Antibody variants against the B5 domain of phenylalanine--tRNA ligase

The target is the B5 domain of the phenylalanine--tRNA ligase beta subunit from Geobacillus kaustophilus: QDSVVVTVTLERINGVLGTAMSKEEVAAILSNLQFPFTEDNGTFTIHVPSRRRDIAIEEDIIEEVARLYGYDRLPA

The starting antibody Fv, with its heavy chain (HC) and light chain (LC) each numbered sequentially, is: VH: EVQLQQSGPELVKPGASVKVSCKASGYTFTRFVLYWVKQNHGESLEWIAYINVGDGKTFYNQKFQGKATVTLDKSSSTAFMHLNSLTSEDSAVYYCARMFMALDFWGQGTLVTVSA VL: QAVVTQESALTTSPGETVTLTCRSSTGAVTRSNYVNWVQEKPDHLFSGLIGVANKRVPGVPARFSGSLTGDKAVLTITGAQTEDEAIYFCALLFGNGIVFGGGTKLTVL

The predicted pose of the binder on its target:
Amino acid sequence: QDSVVVTVTLERINGVLGTAMSKEEVAAILSNLQFPFTEDNGTFTIHVPSRRRDIAIEEDIIEEVARLYGYDRLPA
Amino acid sequence: EVQLQQSGPELVKPGASVKVSCKASGYTFTRFVLYWVKQNHGESLEWIAYINVGDGKTFYNQKFQGKATVTLDKSSSTAFMHLNSLTSEDSAVYYCARMFMALDFWGQGTLVTVSA
Amino acid sequence: QAVVTQESALTTSPGETVTLTCRSSTGAVTRSNYVNWVQEKPDHLFSGLIGVANKRVPGVPARFSGSLTGDKAVLTITGAQTEDEAIYFCALLFGNGIVFGGGTKLTVL
Repeated sequence: QDSVVVTVTLERINGVLGTAMSKEEVAAILSNLQFPFTEDNGTFTIHVPSRRRDIAIEEDIIEEVARLYGYDRLPA
Repeated sequence: EVQLQQSGPELVKPGASVKVSCKASGYTFTRFVLYWVKQNHGESLEWIAYINVGDGKTFYNQKFQGKATVTLDKSSSTAFMHLNSLTSEDSAVYYCARMFMALDFWGQGTLVTVSA
Repeated sequence: QAVVTQESALTTSPGETVTLTCRSSTGAVTRSNYVNWVQEKPDHLFSGLIGVANKRVPGVPARFSGSLTGDKAVLTITGAQTEDEAIYFCALLFGNGIVFGGGTKLTVL
């Protein structure tokens, strides 16, 4: 089976990145990635499509969120 | 331009308390995490605490639990760190630093000297 | 608590490539440690160089790069300049907290 499920919390994402994103902001990013997910009490359960075999663990999700949130989109 | 401006040096006696301030400018204060860091005499750095400014959640290094308390005044874009029951081991330079992908911008440091 | 170890001092010359290393007492340094590199110049002037996914902080010169090599994190300065004389700290994330290395004093002569 090539299906990959990654679980990560809002608190973990914000803690690593130093951001104050809402769960709605993270959900919007996951939707833009076309990653199916469920969210319960700040915990995202993410079903990574087979087209993204490079994404398998928490670190991969956090790096994708960082890329779409955009280091370049905020004042230095 | 991002800046973190800290309060000036403190010379205090053992047993006293001190409150260090960190005023942020040049960015949206409430969108990021702020760290407090201690620099000891041997140049070593220790994290003390961090606060998610947006929701007020604060996380402490267990070593500093009960020693340090971090608070915010969002209207002035200022974070505070209160250190209590000071001893000579608390003499250090203390920094605030913004976390956004990296510990990118740091305050200038606040020297705290505890001397009898 | 984890101990993070760096070289205490290194000396290089302008134009040389120098590598600074960062090791963890708990095992190999991995992506889960979200390595940070920070520069301290004289008079306690701290600034960030490298953060999550080894991405340079905006404005940091391209000669600075971070990587994970073997069991350690590495900061590489390709073509060191005299203004790079500073103390360099790495920081590793463990759970909810970070641990700084002891710092490497880089002298550029």

All structures and binding effects described here are computed predictions, not laboratory measurements.

1. What does HC p.Asn52Ala, in CDR-H2, do to the starting design? The variant is a poorer predicted binder. HC Asn52 hydrogen-bonds to the backbone of target Thr19 and rests against Ala20, both in a loop. Alanine's methyl group can neither make that bond nor fill the same space, which may explain why no reliable pose emerges. The starting design is kept.

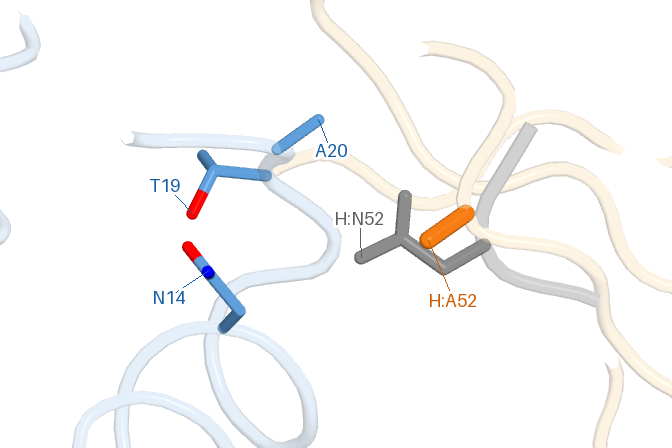
HC p.Asn52Ala is shown near target Asn14, Thr19 and Ala20, with the old side chain gray, the new one orange and target residues blue. In every panel, a dashed line is a polar contact in that particular model; a bond that most other predictions lack is treated as absent in the text.

2. How does LC p.Tyr34His, in CDR-L1, fare? The modelled interface deteriorates sharply, and the mutation is dropped. LC Tyr34 lies against target Val16, Glu59 and Ile62, spanning two helices. With histidine, the complex cannot be placed with confidence. Its smaller, more polar ring probably covers the nonpolar valine and isoleucine less well.

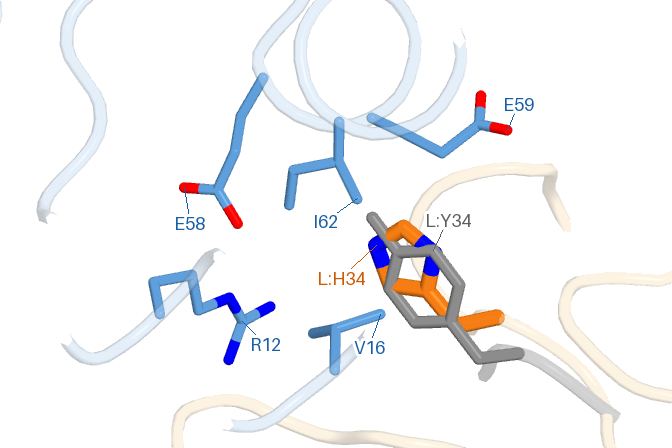
LC p.Tyr34His is shown with target Val16, Glu59 and Ile62.

3. What follows from LC p.Lys55Leu, in CDR-L2? This variant underperforms in silico and is set aside. LC Lys55 only grazes target Tyr71, and leucine only grazes Ala66. Elsewhere, HC Met101 gains packing against target Tyr69, while HC Asn52 loses its bond to the Thr19 backbone. Such faint local contacts do not explain the result, though losing a positive charge may matter against an acidic target.

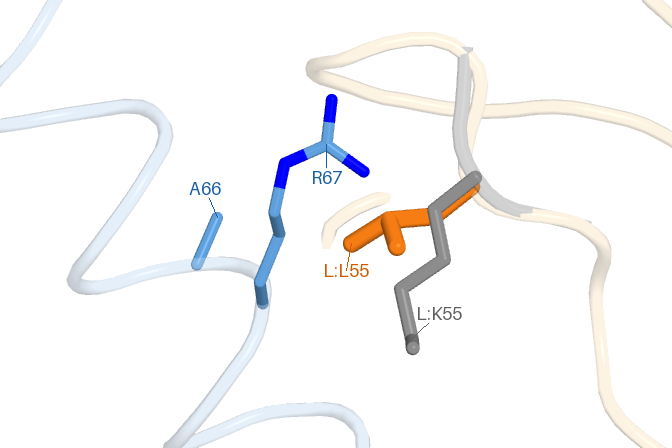
LC p.Lys55Leu is shown near target Ala66 and Arg67, with the old binder overlaid on the new pose.

4. Is LC p.Tyr34Arg favored over the starting design? No, it is expected to be a much weaker binder, and tyrosine stays. Arginine could in principle pair with target Glu59, but no dependable pose is found. A flexible, charged side chain seems a poor substitute for a flat ring lying on Val16 and Ile62.

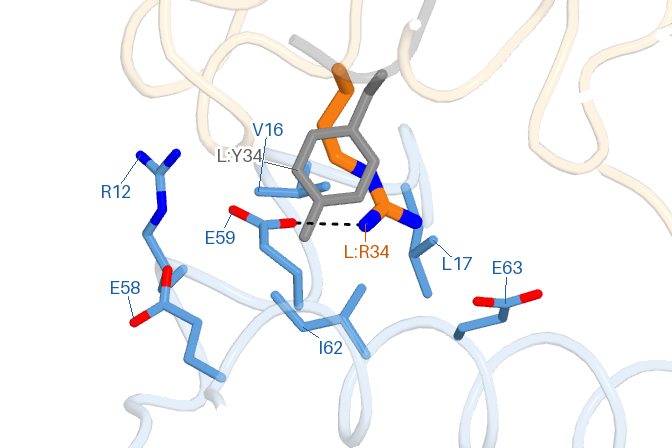
LC p.Tyr34Arg is shown with target Val16, Glu58, Glu59, Ile62 and Glu63.

5. What is the effect of LC p.Leu93Ala, in CDR-L3? The variant is far inferior by the score and is discarded. LC Leu93 makes only glancing contact with target Arg12 and Val16, yet with alanine the pose becomes uncertain. Direct contacts hardly account for so large an effect; the leucine may instead support the antibody's own binding loops.

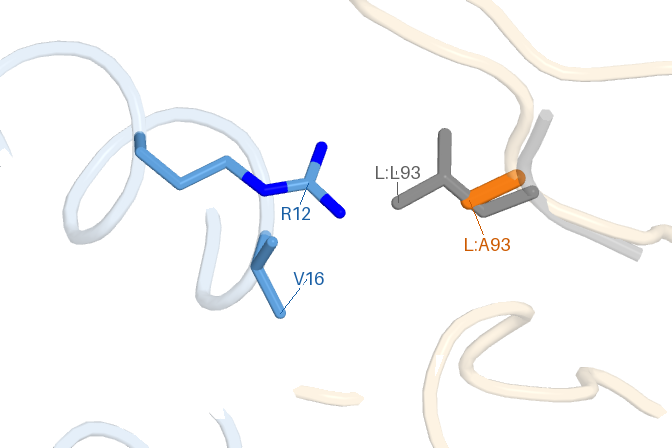
LC p.Leu93Ala is shown with target Arg12 and Val16.

6. How does LC p.Tyr34Trp compare with the starting design? It is a poorer predicted binder and is not kept, although the drop is smaller than with histidine or arginine. Again there is no trustworthy pose. A large aromatic ring may preserve some of tyrosine's nonpolar character while fitting less well among target Val16, Glu59 and Ile62.

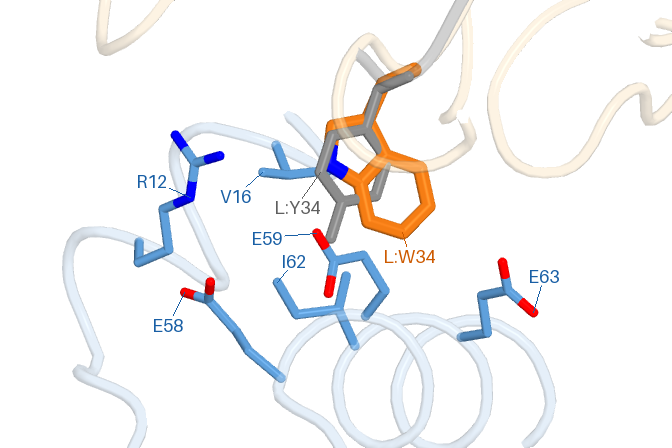
LC p.Tyr34Trp is shown with target Val16, Glu59 and Ile62.

7. What happens with HC p.Arg31Ser, in CDR-H1? The modelled interface improves, making this the best design so far. HC Arg31 forms a salt bridge with target Glu25, a hydrogen bond to Tyr69 and a backbone-to-backbone bond with Ala20. Serine retains only the backbone bond, and HC Phe32 also loses its packing on target Leu74. These losses do not explain the gain. Possibly, holding a long, flexible arginine in place costs more than its contacts return.

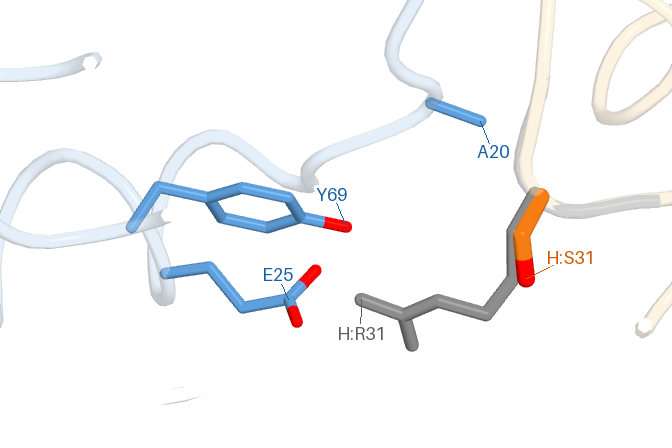
HC p.Arg31Ser is shown with target Ala20, Glu25 and Tyr69.

8. With HC Ser31 in place, what does HC p.Asn52Asp do? It underperforms badly in silico and is rejected. The amide of HC Asn52 can donate a hydrogen bond to the target's Thr19 backbone, whereas aspartate, though similar in shape, cannot. No convincing pose remains. Alanine also lacks a donor, so aspartate's larger penalty may come from placing a negative charge near backbone oxygens.

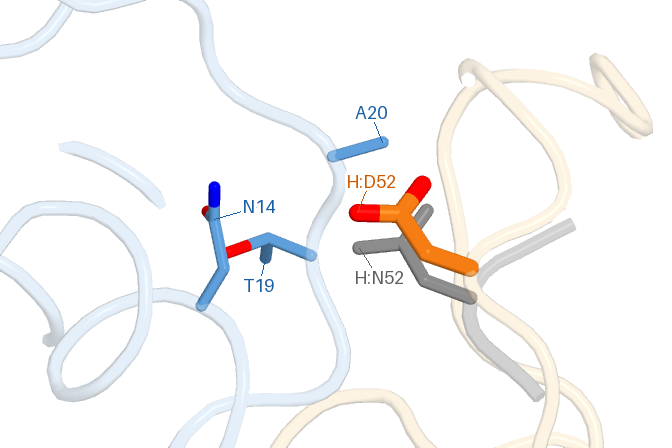
HC p.Asn52Asp is shown with target Asn14, Thr19 and Ala20.

9. Where does LC p.Tyr34Asn stand against the best design so far? It is expected to be a far weaker binder and is not adopted. Small, polar asparagine has no ring to lay against target Val16, Glu59 and Ile62, and the pose is unresolved. Taken with histidine, arginine and tryptophan, this suggests that both aromatic surface and tyrosine's particular shape matter.

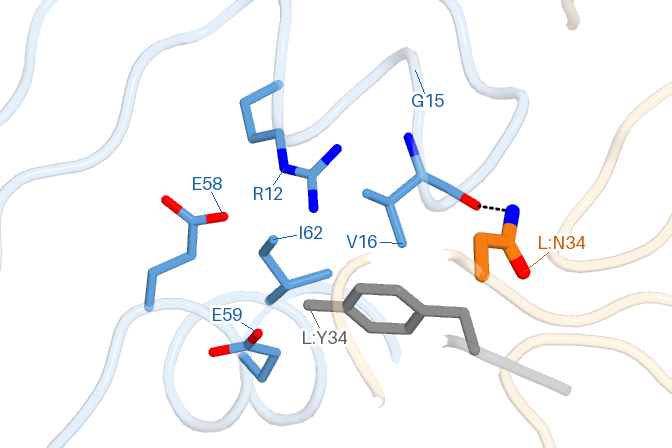
LC p.Tyr34Asn is shown with target Val16, Glu59 and Ile62.

10. What comes of HC p.Phe32Leu, in CDR-H1? The modelled interface deteriorates greatly, so phenylalanine is retained. HC Phe32 just brushes target Gly18 and Tyr69, while leucine settles against Thr19. However, HC Asn52 loses its bond to the Thr19 backbone, and HC Met101 no longer packs against target Leu17. The ring may help position the neighboring antibody loops, a role its own contacts would not reveal.

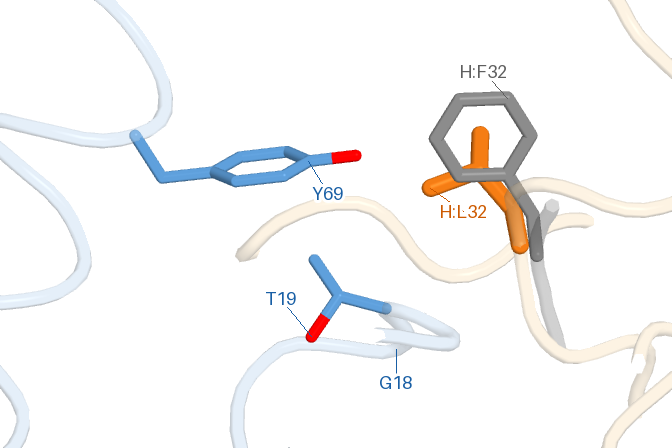
HC p.Phe32Leu is shown with target Gly18, Thr19 and Tyr69.

11. How does LC p.Ile98Arg, in CDR-L3, perform? It is superior by the score and joins HC Ser31 in the best design so far. LC Ile98 has no consistent contact with the target, whereas arginine reaches the backbone of Val16 and hydrogen-bonds to it. Val16 lies near the end of a helix, where carbonyl oxygens often lack partners, so a long, positively charged donor plausibly suits the spot.

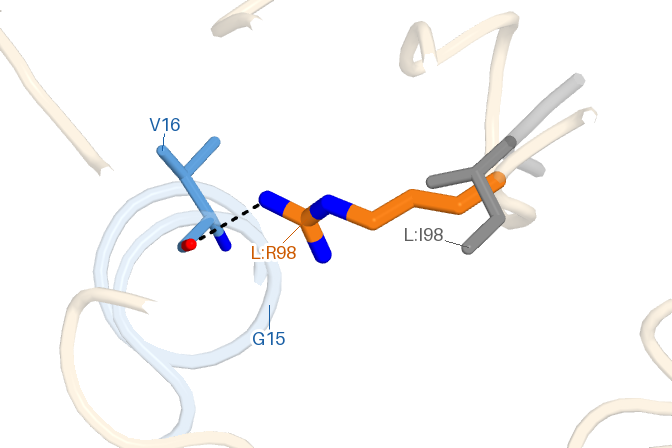
LC p.Ile98Arg is shown with target Gly15 and Val16.

12. What difference does LC p.Ala53Asn, in CDR-L2, make? Predicted binding is essentially unchanged, and alanine stays. LC Ala53 sits against target Glu63, which asparagine only skims. LC Tyr34 gains a hydrogen bond to target Glu58, but HC Met101 and LC Val52 both lose their packing on Leu17. The polar gain and nonpolar losses may roughly cancel.

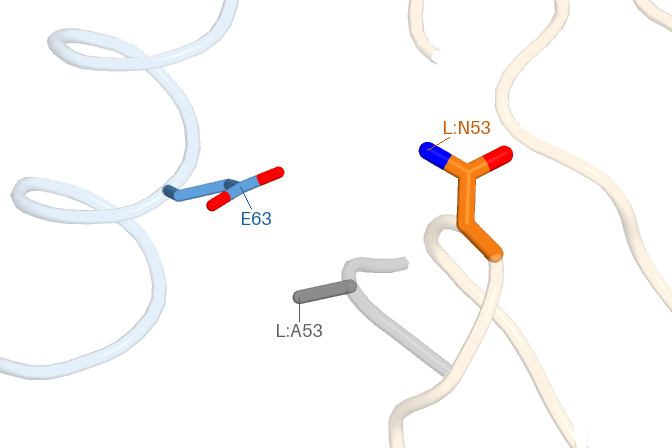
LC p.Ala53Asn is shown beside target Glu63, with the old binder overlaid on the new pose.

13. What is the outcome of HC p.Phe100Thr, in CDR-H3? The variant is inferior by the score and is not carried forward. HC Phe100 packs against target Thr19 and Tyr69. Threonine instead makes a backbone-to-backbone bond with Gly18, hydrogen-bonds to Tyr69 and touches Leu74. HC Phe32 gains packing on target Leu74 and Pro75, and HC Val33 on Thr19. Yet HC Ser31, Val33 and Asn52 lose their bonds to the backbones of target Ala20, Gly18 and Thr19, respectively. Removing the ring appears to shift the antibody out of register with that loop.

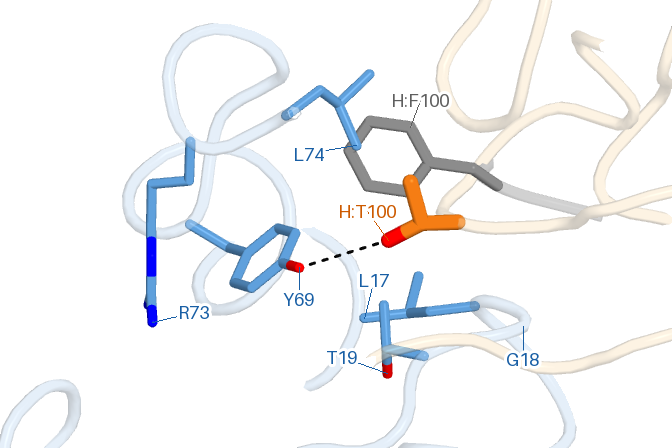
HC p.Phe100Thr is shown with target Gly18, Thr19, Tyr69 and Leu74.

14. How does the design respond to HC p.Gly54Tyr, in CDR-H2? It is expected to be a weaker binder, so glycine remains. HC Gly54 scarcely meets target Ala20. Tyrosine packs against it, but HC Asn52 loses both its own Ala20 contact and its bond to the Thr19 backbone. The bulky ring may displace the asparagine, or the turn may need glycine's flexibility.

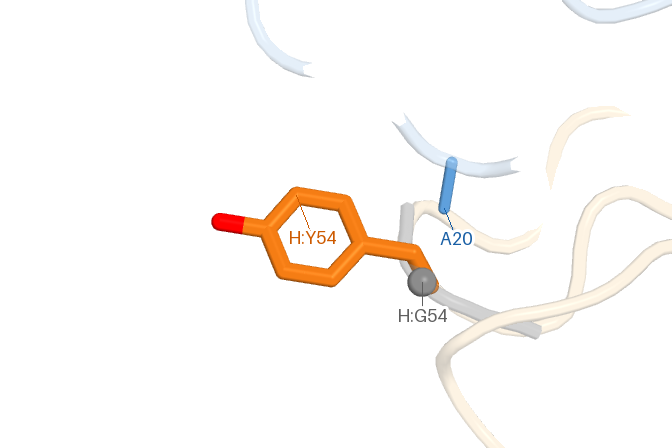
HC p.Gly54Tyr is shown with target Ala20.

15. What does HC p.Val33Phe, in CDR-H1, bring? It outperforms the best design so far in silico and is kept. HC Val33 packs on target Gly18 and shares a backbone hydrogen bond with it. Phenylalanine preserves both and extends over Asn14, Gly15 and Thr19, while HC Phe32 also comes to rest on Thr19. Lacking side chains, the target's glycines probably let the ring lie close. HC Asn52 loses its bond to the Thr19 backbone, so that bond is evidently not indispensable.

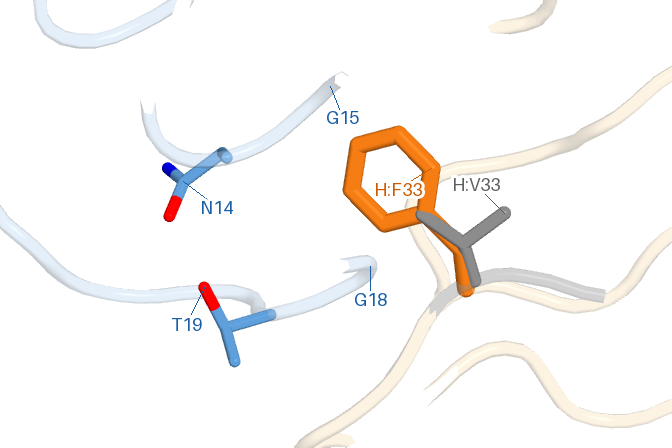
HC p.Val33Phe is shown with target Asn14, Gly15, Gly18 and Thr19.

The best design overall combines HC p.Arg31Ser, HC p.Val33Phe and LC p.Ile98Arg. It is a much better predicted binder than the starting design, with a confidently modelled interface. Its sequence is: VH: EVQLQQSGPELVKPGASVKVSCKASGYTFTSFFLYWVKQNHGESLEWIAYINVGDGKTFYNQKFQGKATVTLDKSSSTAFMHLNSLTSEDSAVYYCARMFMALDFWGQGTLVTVSA VL: QAVVTQESALTTSPGETVTLTCRSSTGAVTRSNYVNWVQEKPDHLFSGLIGVANKRVPGVPARFSGSLTGDKAVLTITGAQTEDEAIYFCALLFGNGRVFGGGTKLTVL

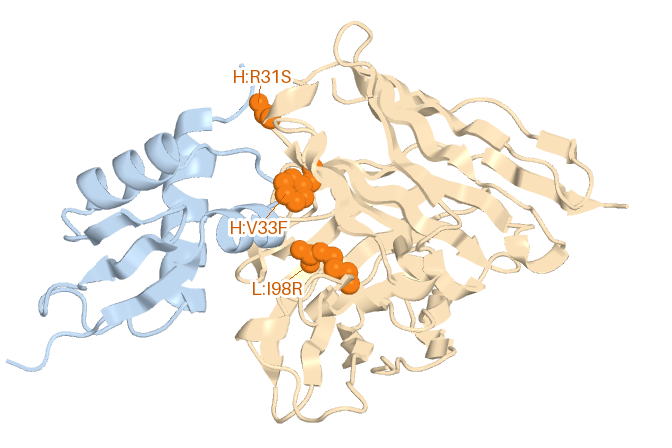
The final complex is shown with the target pale blue, the binder pale orange and the side chains that differ from the start as orange spheres.

The predictions favor a binder that follows the target's backbone from Val16 to Ala20, where a helix runs into a loop. HC Ser31, Phe33 and Met101 bond through their own backbones to Ala20, Gly18 and Leu17, while LC Arg98 supplies a long donor for Val16. Aromatic rings are preferred at HC 33 over the target's glycines, at HC 32 and HC 100 beside Thr19, and at LC 34, where tyrosine best suits Val16, Glu59 and Ile62. Nonpolar HC Met99 and LC Val52 cover Leu17. Positive side chains, untested here by mutation, meet the acidic patches: LC Arg31 pairs with Asp60 and Glu63, and HC Lys57 with Glu11.

The models also favor serine over arginine at HC 31, and keeping HC Asn52, HC Gly54, LC Lys55 and LC Leu93. They argue against a negative charge at HC 52, bulk at HC 54, trimming the aromatic rings or LC Leu93, and new contacts that cost the backbone pairing with the target's loop.